# Shaping a minibinder for an Acinetobacter heme-binding protein

The target is a heme-binding protein from Acinetobacter: MKKVIAGLTLALSMSSYSFAENVQLAKQYNLDLNTAEKLASNAEQACQQINKHLAVVVLDRGGQPLIIKRHETVGPHNALAAQKKAFTALSTKTPTTVFSQNARQNIESQNLTSFSELLLLGGGFPVLYQNEVVGAIGIAGSGGSKNDDWCAEQAIKMTFK

The starting binder has 68 residues: SAQEILEKAMLGMFYAGENFIIDPTQKTYQEFKDYVREAAKEVAEEHKEQFLSTARAYIPYMEEKLAQ

Predicted complex (target, then binder):
Amino acid sequence: MKKVIAGLTLALSMSSYSFAENVQLAKQYNLDLNTAEKLASNAEQACQQINKHLAVVVLDRGGQPLIIKRHETVGPHNALAAQKKAFTALSTKTPTTVFSQNARQNIESQNLTSFSELLLLGGGFPVLYQNEVVGAIGIAGSGGSKNDDWCAEQAIKMTFK
Amino acid sequence: SAQEILEKAMLGMFYAGENFIIDPTQKTYQEFKDYVREAAKEVAEEHKEQFLSTARAYIPYMEEKLAQ
């Protein structure tokens, strides 16, 4: 007579949480703090090569600051200026030097200067990865828009090359 | 849609612009111009001037960097 051993198996209930099949969510690359720190450090190093200090702001994809850095010898308004340049570049997906030329030739774009978050001066650059804008960098206080552009260009080159 | 085509064309132009920033050479400048030329063929007629005017704004910037 064979003994039948009845094993009680506790079935773990599967979670009833599931995504609806007709709903999709965007998946997007976003700049992280580590890369933002590299960008800011590389911008500082680049400006040091031309004997300049700076204010630098790095924004994530959503326009939120990851890094705000200002050398203490750079005027305090330049941190906000750098942030506005980065936000302008993020919003337009265009270097602020390039976009400002376009704005001078288009009256609707000229009205963008009335928004307090925007600044149409050189020194703002979008940061792209695999055809996505993942953040932006802005530079101010390096002695002019051309220096600001150069420091930002070098920061991008040094970080992503 | 025509709007989706424009948006993809614009993003590709910005990416080609970033490639030039990373490596500012005659090669990446030519690649930018070639991209703009080919992408303009796909952009709807009503969007072509918007697309091309943005591309033209890059040219003085890029030429200045190559002259340095």

The site on the target spans strand residues Phe125 to Leu128, the nearby Asn131 loop, a largely helical stretch from Thr92 to Asn102, and a helical face carrying Lys146, Glu153, Ile156 and Phe160. Every residue numbered above 68 here belongs to the target, and the rest belong to the binder.

All the structures and binding outcomes that follow are computed, and none is measured. Each step makes one or two substitutions in the parent, meaning the best design so far.

## Helix 1 and the target's strands

Problem: How does changing phenylalanine 14 to alanine stack up against the starting design?

Solution: Far ahead of it in predicted binding. With Phe14 the binder has no reliable placement, whereas Ala14 rests against the target's Leu128. The ring probably takes up room that helix 1 needs to approach the strand. This variant becomes the parent.

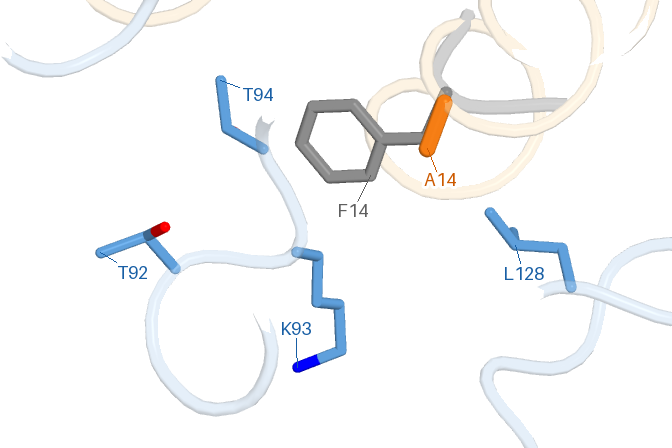
Phenylalanine 14 to alanine, with the old side chain gray, the new one orange, and target Thr92, Lys93, Thr94 and Leu128 blue. The close-ups each come from a single predicted structure, whose polar contacts are dashed; the text goes by what most predictions agree on, which may be fewer bonds.

Problem: Do alanine 14 to glycine and glutamate 18 to isoleucine make a better or a worse binder?

Solution: A far worse one, by prediction. Gly14 only grazes Leu128. Ile18 still meets that leucine but loses glutamate's hydrogen bond to its backbone and the contact with Ile156, while the binder's Tyr15 leaves Leu128 and Gln130. Either substitution could be responsible, and neither is kept.

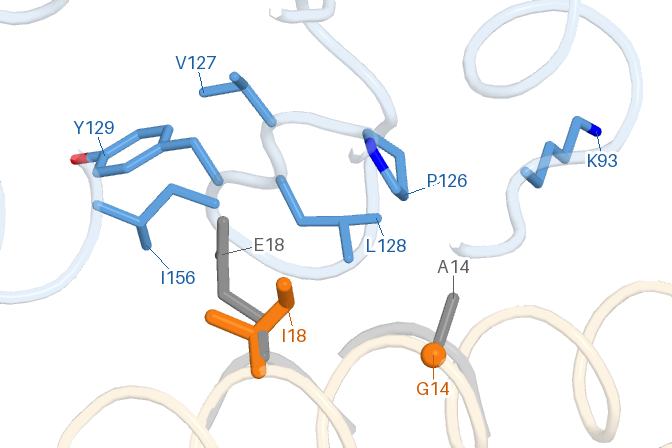
Glutamate 18 to isoleucine and alanine 14 to glycine, near target Lys93, Leu128 and Ile156.

Problem: Does isoleucine 21 to tyrosine compromise binding relative to the parent?

Solution: Yes, predicted binding suffers. Tyr21 keeps isoleucine's contacts with Phe125, Glu153 and Ile156, reaches Pro95 and hydrogen-bonds to the Pro126 backbone. The binder's Ile22 and Pro60 gain contacts too, but Ala14 and Tyr15 both come off Leu128. The larger ring may shift the helix, buying local contacts at the expense of the overall fit.

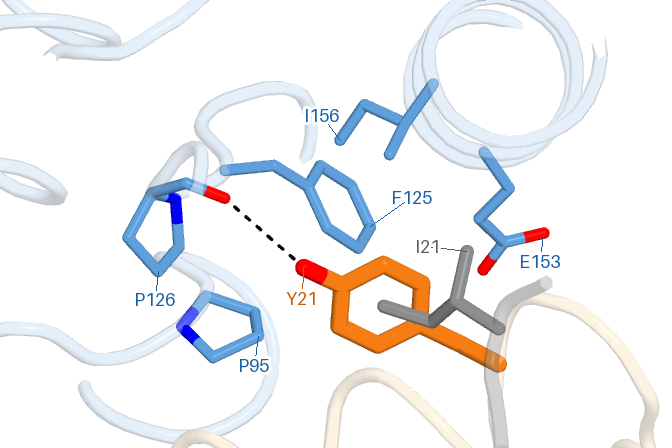
Isoleucine 21 to tyrosine among target Pro95, Phe125, Pro126, Glu153 and Ile156.

Problem: What does tyrosine 15 to histidine do to the interaction?

Solution: Nothing notable; the modelled interaction holds. Tyr15 lies against Leu128 and Gln130, while His15 touches Asn131 and hydrogen-bonds to it. A polar loop contact seems a fair exchange for the packing. The parent keeps its tyrosine.

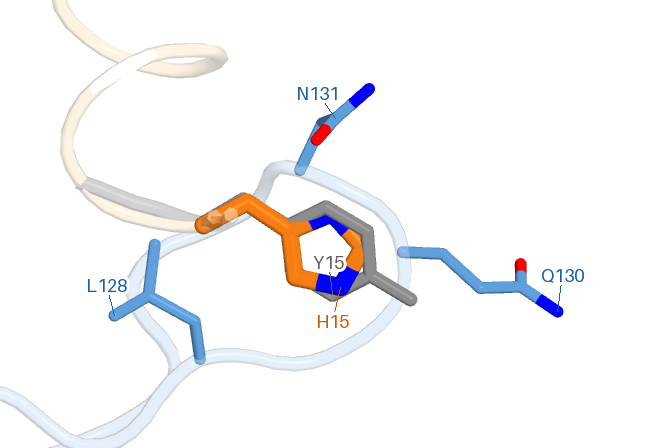
Tyrosine 15 to histidine beside target Leu128, Gln130 and Asn131.

Problem: Do glycine 12 to histidine and isoleucine 22 to glutamate render the binder less effective?

Solution: Yes, far less effective in the prediction, which finds no dependable binding position. In the parent, Gly12 brushes Asn131 and Ile22 leans on Phe160. Added bulk at the first position or a charge beside the target's aromatic ring could each be at fault.

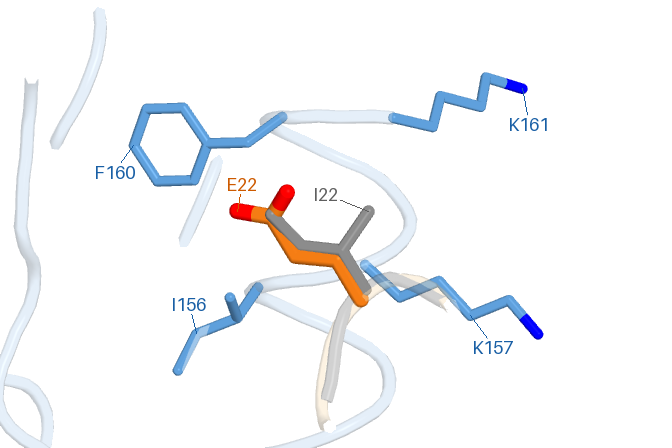
Isoleucine 22 to glutamate, overlaid on the parent's pose near target Ile156, Lys157, Phe160 and Lys161.

Problem: Is tyrosine 15 to valine with isoleucine 22 to threonine beneficial, detrimental or neutral?

Solution: Detrimental to computed binding. Val15 touches Asn131 in place of Leu128 and Gln130, and Thr22 gives up Phe160 for glancing contacts with Ile156 and Lys157. Although Ala57 gains Gln101, Leu11 loses Lys93, Ala14 loses Leu128 and Glu18 loses its backbone hydrogen bond. Together, the substitutions appear to loosen much of helix 1.

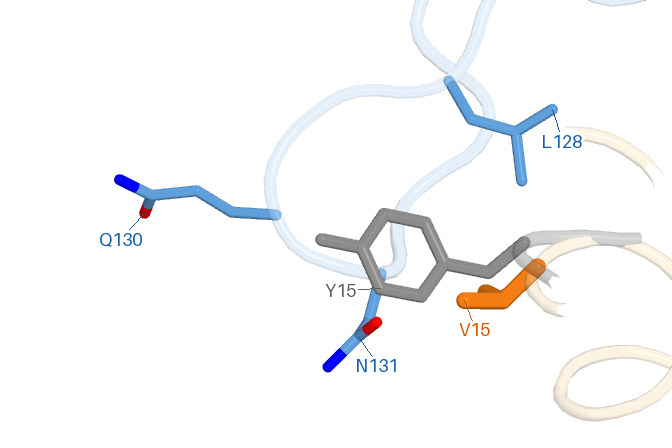
Tyrosine 15 to valine beside target Leu128, Gln130 and Asn131.

## Helix 3 and the wider binding face

Problem: How does the serine 53 to phenylalanine variant compare with the parent?

Solution: It is predicted to fall far behind. Ser53 hydrogen-bonds to the target's Asn102, and with Phe53 the binder cannot be placed with confidence. The ring has no hydroxyl to make that bond and is probably too bulky so near the target helix.

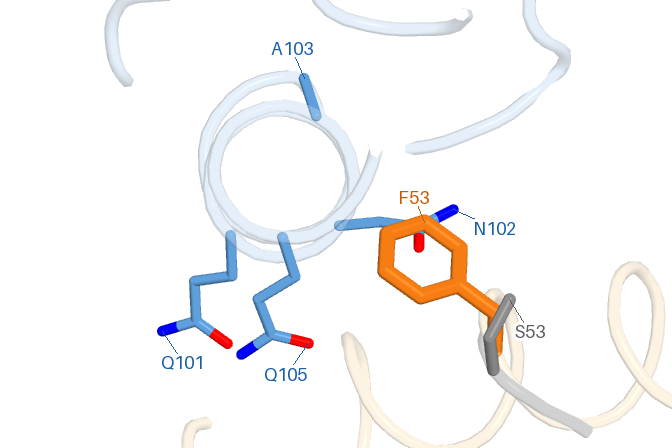
Serine 53 to phenylalanine, overlaid on the parent's pose near target Gln101, Asn102 and Gln105.

Problem: Does glutamate 64 to aspartate give a better or a worse binder?

Solution: Neither; predicted binding stays comparable. Glu64 forms a salt bridge with Lys146, while aspartate, one carbon shorter, makes no lasting target contact. The bridge seems to contribute little, as is common for charge pairs that compete with water. Glu64 stays.

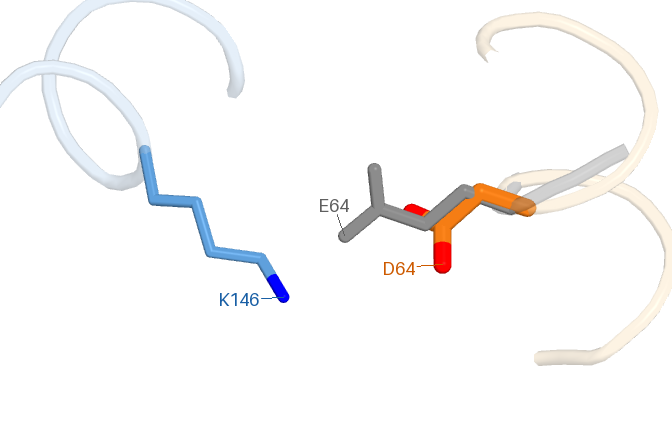
Glutamate 64 to aspartate with target Lys146.

Problem: Do leucine 11 to glutamate and tyrosine 58 to arginine compromise binding?

Solution: Yes, severely in the model, and no convincing complex emerges. The parent's Leu11 lies along Lys93, and Tyr58 covers Thr94, Pro95 and Val98. Arginine may be a poor replacement for a flat ring on that mostly nonpolar patch, but its effect cannot be separated from that of Glu11.

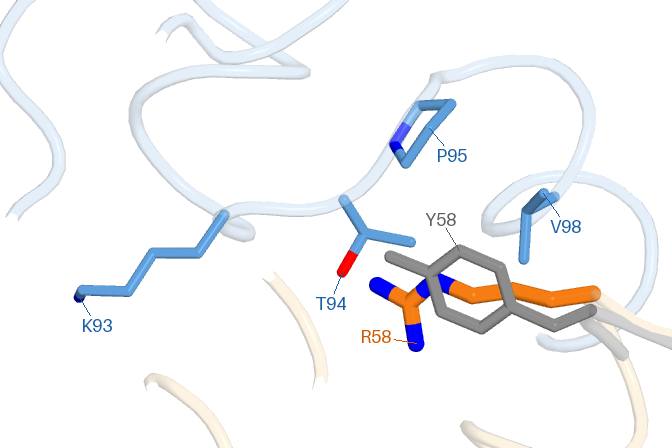
Tyrosine 58 to arginine, overlaid on the parent's pose near target Thr94, Pro95 and Val98.

Problem: What do glycine 12 to threonine and proline 24 to threonine do to the interaction?

Solution: They are predicted to loosen it greatly, leaving the binder's position uncertain. Gly12 and Pro24 only skim Asn131 and Lys157, respectively, so lost contacts hardly explain this. Position 12 may lack room, or the binder's loop may depend on proline's rigidity.

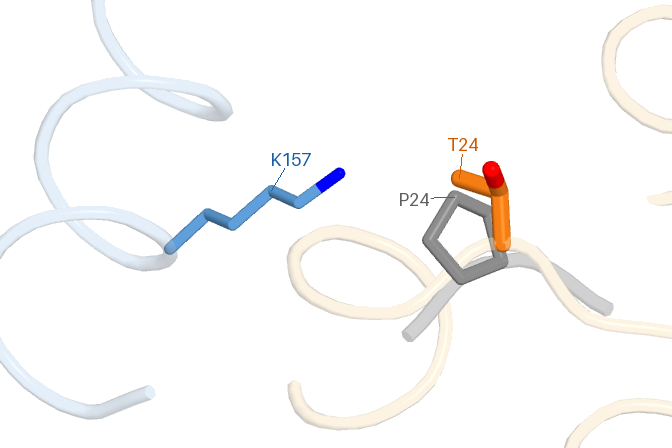
Proline 24 to threonine, overlaid on the parent's pose near target Lys157.

Problem: Do tyrosine 15 to asparagine and alanine 57 to tryptophan make the binder less effective?

Solution: Yes, much less effective as computed, with no trustworthy docking. In the parent, Tyr15 meets Leu128 and Gln130, and Ala57 sits against Val98. Since position 15 accepts polar histidine, crowding by tryptophan is the likelier cause, though it is not tested alone.

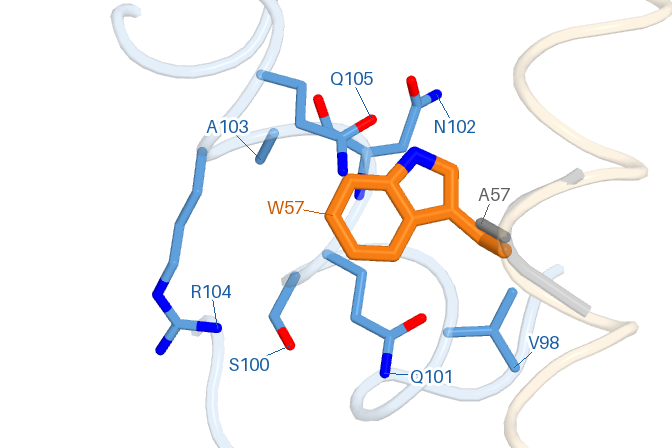
Alanine 57 to tryptophan, overlaid on the parent's pose near target Val98, Gln101 and Asn102.

Problem: Which label fits leucine 11 to asparagine with tyrosine 61 to asparagine: beneficial, detrimental or neutral?

Solution: Detrimental, the prediction says. Asn11 swaps packing against Lys93 for a hydrogen bond. Tyr61 covers Thr97, Val98 and Glu153 and hydrogen-bonds to that glutamate, whereas Asn61 scarcely reaches Thr97. Thr54 gains a bond to Asn102, but Tyr58 loses its packing with Thr94, as does Lys65 with Glu153. The new hydrogen bonds apparently cannot repay the lost coverage.

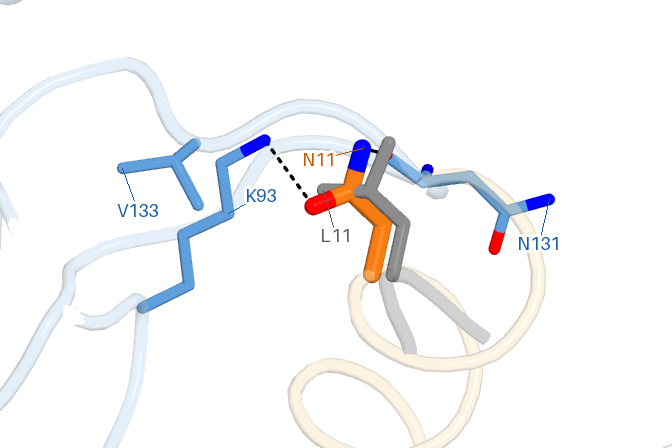
Leucine 11 to asparagine near target Lys93, Asn131 and Val133.

Problem: How does glutamate 18 to isoleucine with glutamate 64 to glycine stack up against the parent?

Solution: Behind it in modelled binding. Ile18 again loses Ile156 and the bond to Leu128's backbone, and Gly64 loses Lys146. Contacts from Tyr15 to Leu128, Ile21 to Ile156 and Ser53 to Asn102 also disappear. Aspartate sheds the same salt bridge at no evident cost, which points toward Ile18, although glycine could also destabilize helix 3.

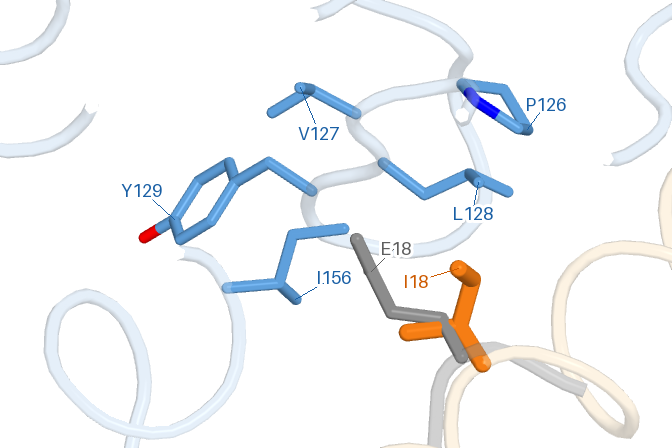
Glutamate 18 to isoleucine beside target Pro126 through Tyr129 and Ile156.

## Around the target's Lys93 and Asn131 loops

Problem: Do tyrosine 15 to threonine and threonine 54 to lysine make a better or a worse binder?

Solution: A better binder, by prediction. Thr15 trades Leu128 and Gln130 for a hydrogen bond to Asn131. Thr54 hardly reaches the target, but Lys54 hydrogen-bonds to Thr94 and the Thr92 backbone, while Tyr61 lets go of Thr97. Lysine's reach plausibly helps, but the credit belongs to the pair, and both enter the new parent.

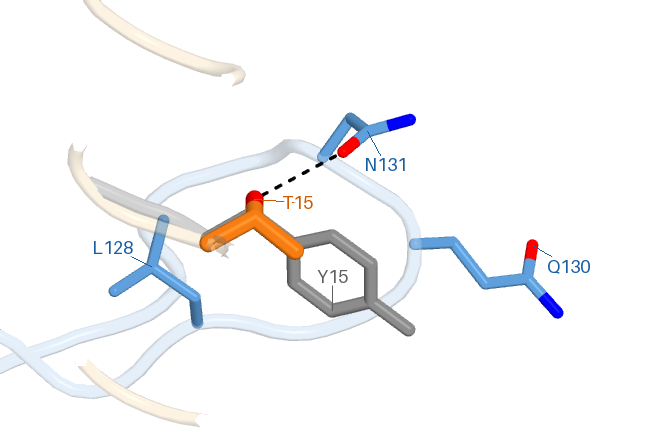
Tyrosine 15 to threonine beside target Leu128, Gln130 and Asn131.

Problem: Does alanine 14 to tyrosine compromise binding relative to this parent?

Solution: Yes, expected binding drops sharply. Tyr14 meets Lys93 and Thr94 instead of Leu128. Glu18 loses Ile156 and its backbone bond, and Lys54 now rests against Thr94 without hydrogen-bonding to it. As with phenylalanine, a large ring here seems to wedge the helix away from the strand.

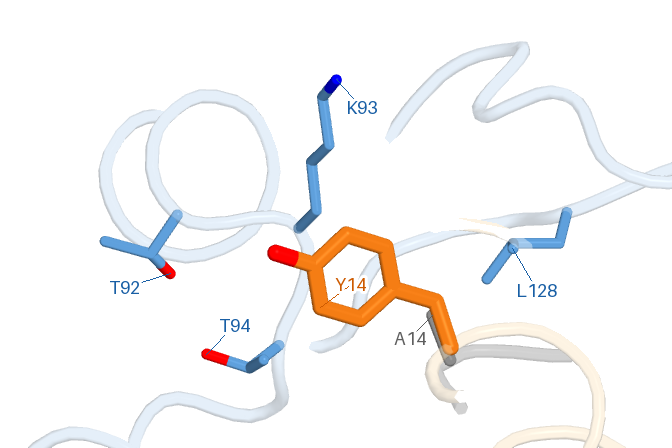
Alanine 14 to tyrosine near target Thr92, Lys93, Thr94 and Leu128.

Problem: What do leucine 11 to tyrosine and lysine 65 to tyrosine do to the interaction?

Solution: They greatly loosen it in the model. Leu11 makes only light contacts in this parent, while Tyr11 presses against Lys93 and Glu132. Tyr65 still touches Glu153 but replaces lysine's salt bridge to it with a hydrogen bond to Gln154. The lost charge pair may matter, though the contacts do not clearly explain so large a drop.

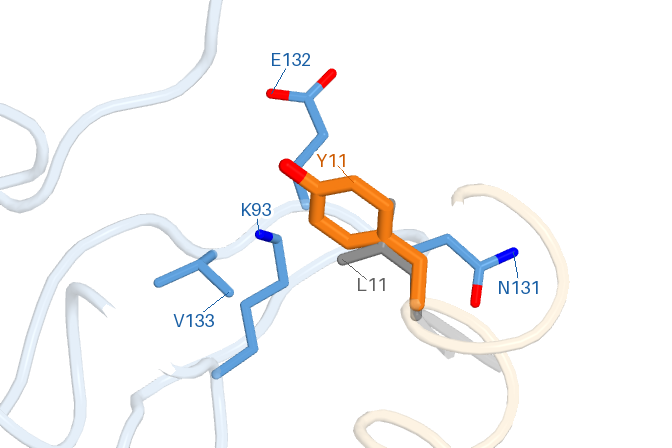
Leucine 11 to tyrosine near target Lys93, Asn131, Glu132 and Val133.

## The Leu128 patch and its surroundings

Problem: Do glutamate 18 to phenylalanine and lysine 54 to arginine render the binder less effective?

Solution: No, it is predicted to be more effective. Phe18 gives up the backbone hydrogen bond but spreads across nonpolar Pro126, Val127, Leu128, Ile156 and Phe160. Arg54 leaves Thr92, hydrogen-bonds to Thr94 and Asn102, and lies against both and Phe99. Ala14 also gains Lys93, and Pro24 settles against Lys157. Either substitution could drive the gain, and both are carried forward.

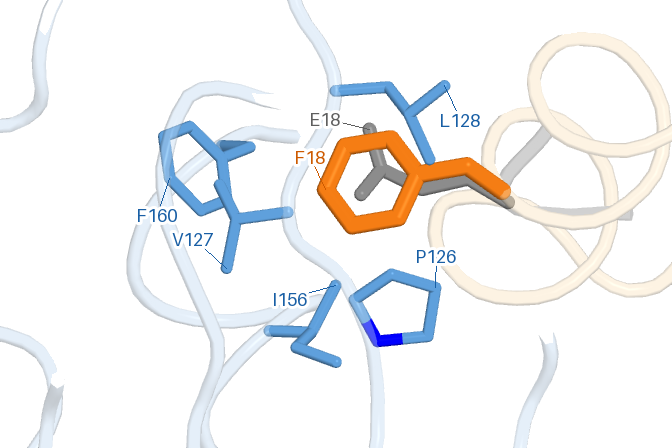
Glutamate 18 to phenylalanine among target Pro126, Val127, Leu128, Ile156 and Phe160.

Problem: Is phenylalanine 18 to glutamine beneficial, detrimental or neutral?

Solution: Neutral for computed binding, so Phe18 stays. Gln18 touches Leu128 and Ile156 and restores the backbone hydrogen bond. Arg54 gains a bond to the Thr92 backbone but loses its Asn102 packing, and the recent Ala14 and Pro24 contacts lapse. Broad packing and a hydrogen bond look interchangeable here, so the previous gain may owe more to Arg54, or to removing glutamate's charge, than to the ring itself.

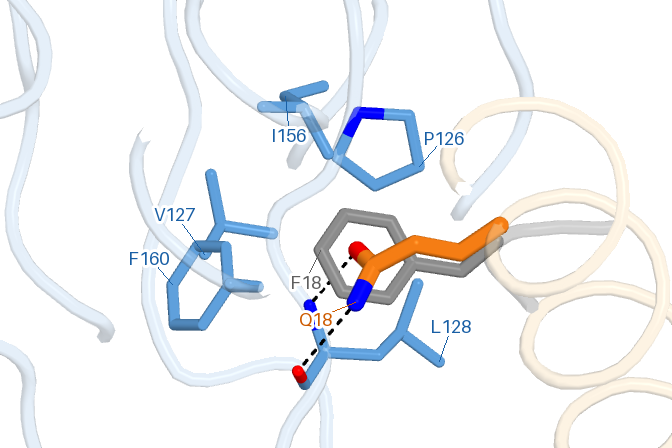
Phenylalanine 18 to glutamine among target Pro126, Val127, Leu128, Ile156 and Phe160.

Problem: How does the threonine 15 to leucine variant measure up to the parent?

Solution: Roughly level in predicted binding. Leu15 drops the Asn131 hydrogen bond and lies against Leu128 and Gln130, as tyrosine does. The position again seems content with either arrangement, and the parent keeps Thr15.

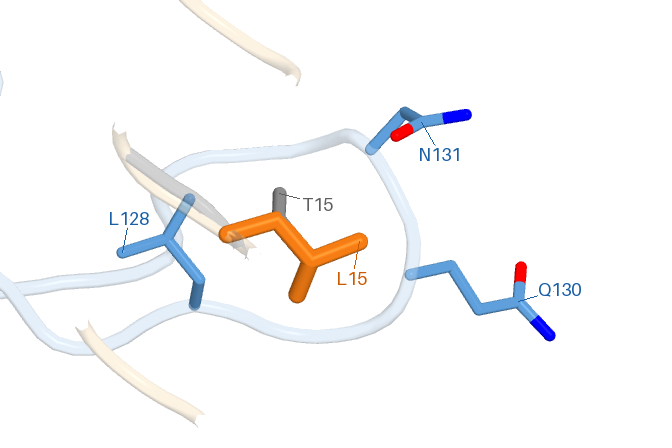
Threonine 15 to leucine beside target Leu128, Gln130 and Asn131.

## The whole interface

The best design of the series is: SAQEILEKAMLGMATAGFNFIIDPTQKTYQEFKDYVREAAKEVAEEHKEQFLSRARAYIPYMEEKLAQ

It differs from the start by phenylalanine 14 to alanine, tyrosine 15 to threonine, glutamate 18 to phenylalanine and threonine 54 to arginine. It is predicted to bind far better, through a confidently modelled interface.

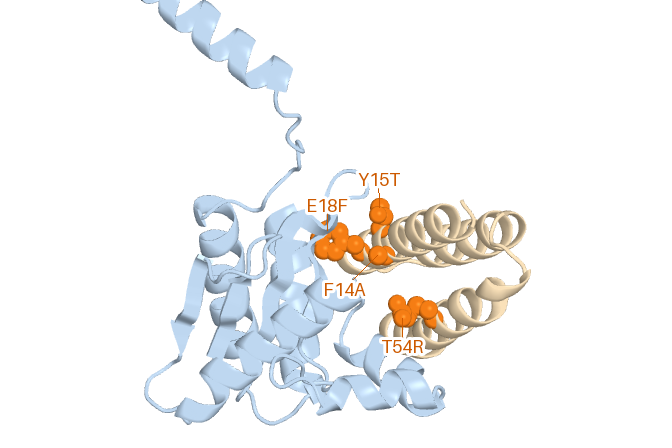
The final complex, with the target pale blue, the binder pale orange and the side chains that differ from the start as orange spheres.

On helix 1, the predictions most clearly favor a small side chain at position 14, with alanine against the target's Leu128. They also favor isoleucines at 21 and 22, covering the surface around Phe125, Ile156 and Phe160. Position 18 does well with either phenylalanine's broad packing or glutamine's hydrogen bond, while both variants containing Ile18 fall behind. Position 15 can bond to Asn131 or rest on Leu128.

On helix 3, they favor serine at 53 beside Asn102 and a long hydrogen-bond donor at 54 that reaches Thr94. Alanine at 57 and tyrosines at 58 and 61 surround Val98, and lysine at 65 pairs with Glu153. Apart from Ser53, these preferences rest on paired substitutions and are less certain, as is the one for Ile22. The salt bridge from Glu64 appears dispensable.

The substitutions to avoid, by these predictions, are aromatic rings at 14, 21 and 53, and probably bulk at 57 or polar replacements that strip the packing at 22, 58 and 61. Extra contacts seem worthwhile only when both helices stay seated on the target.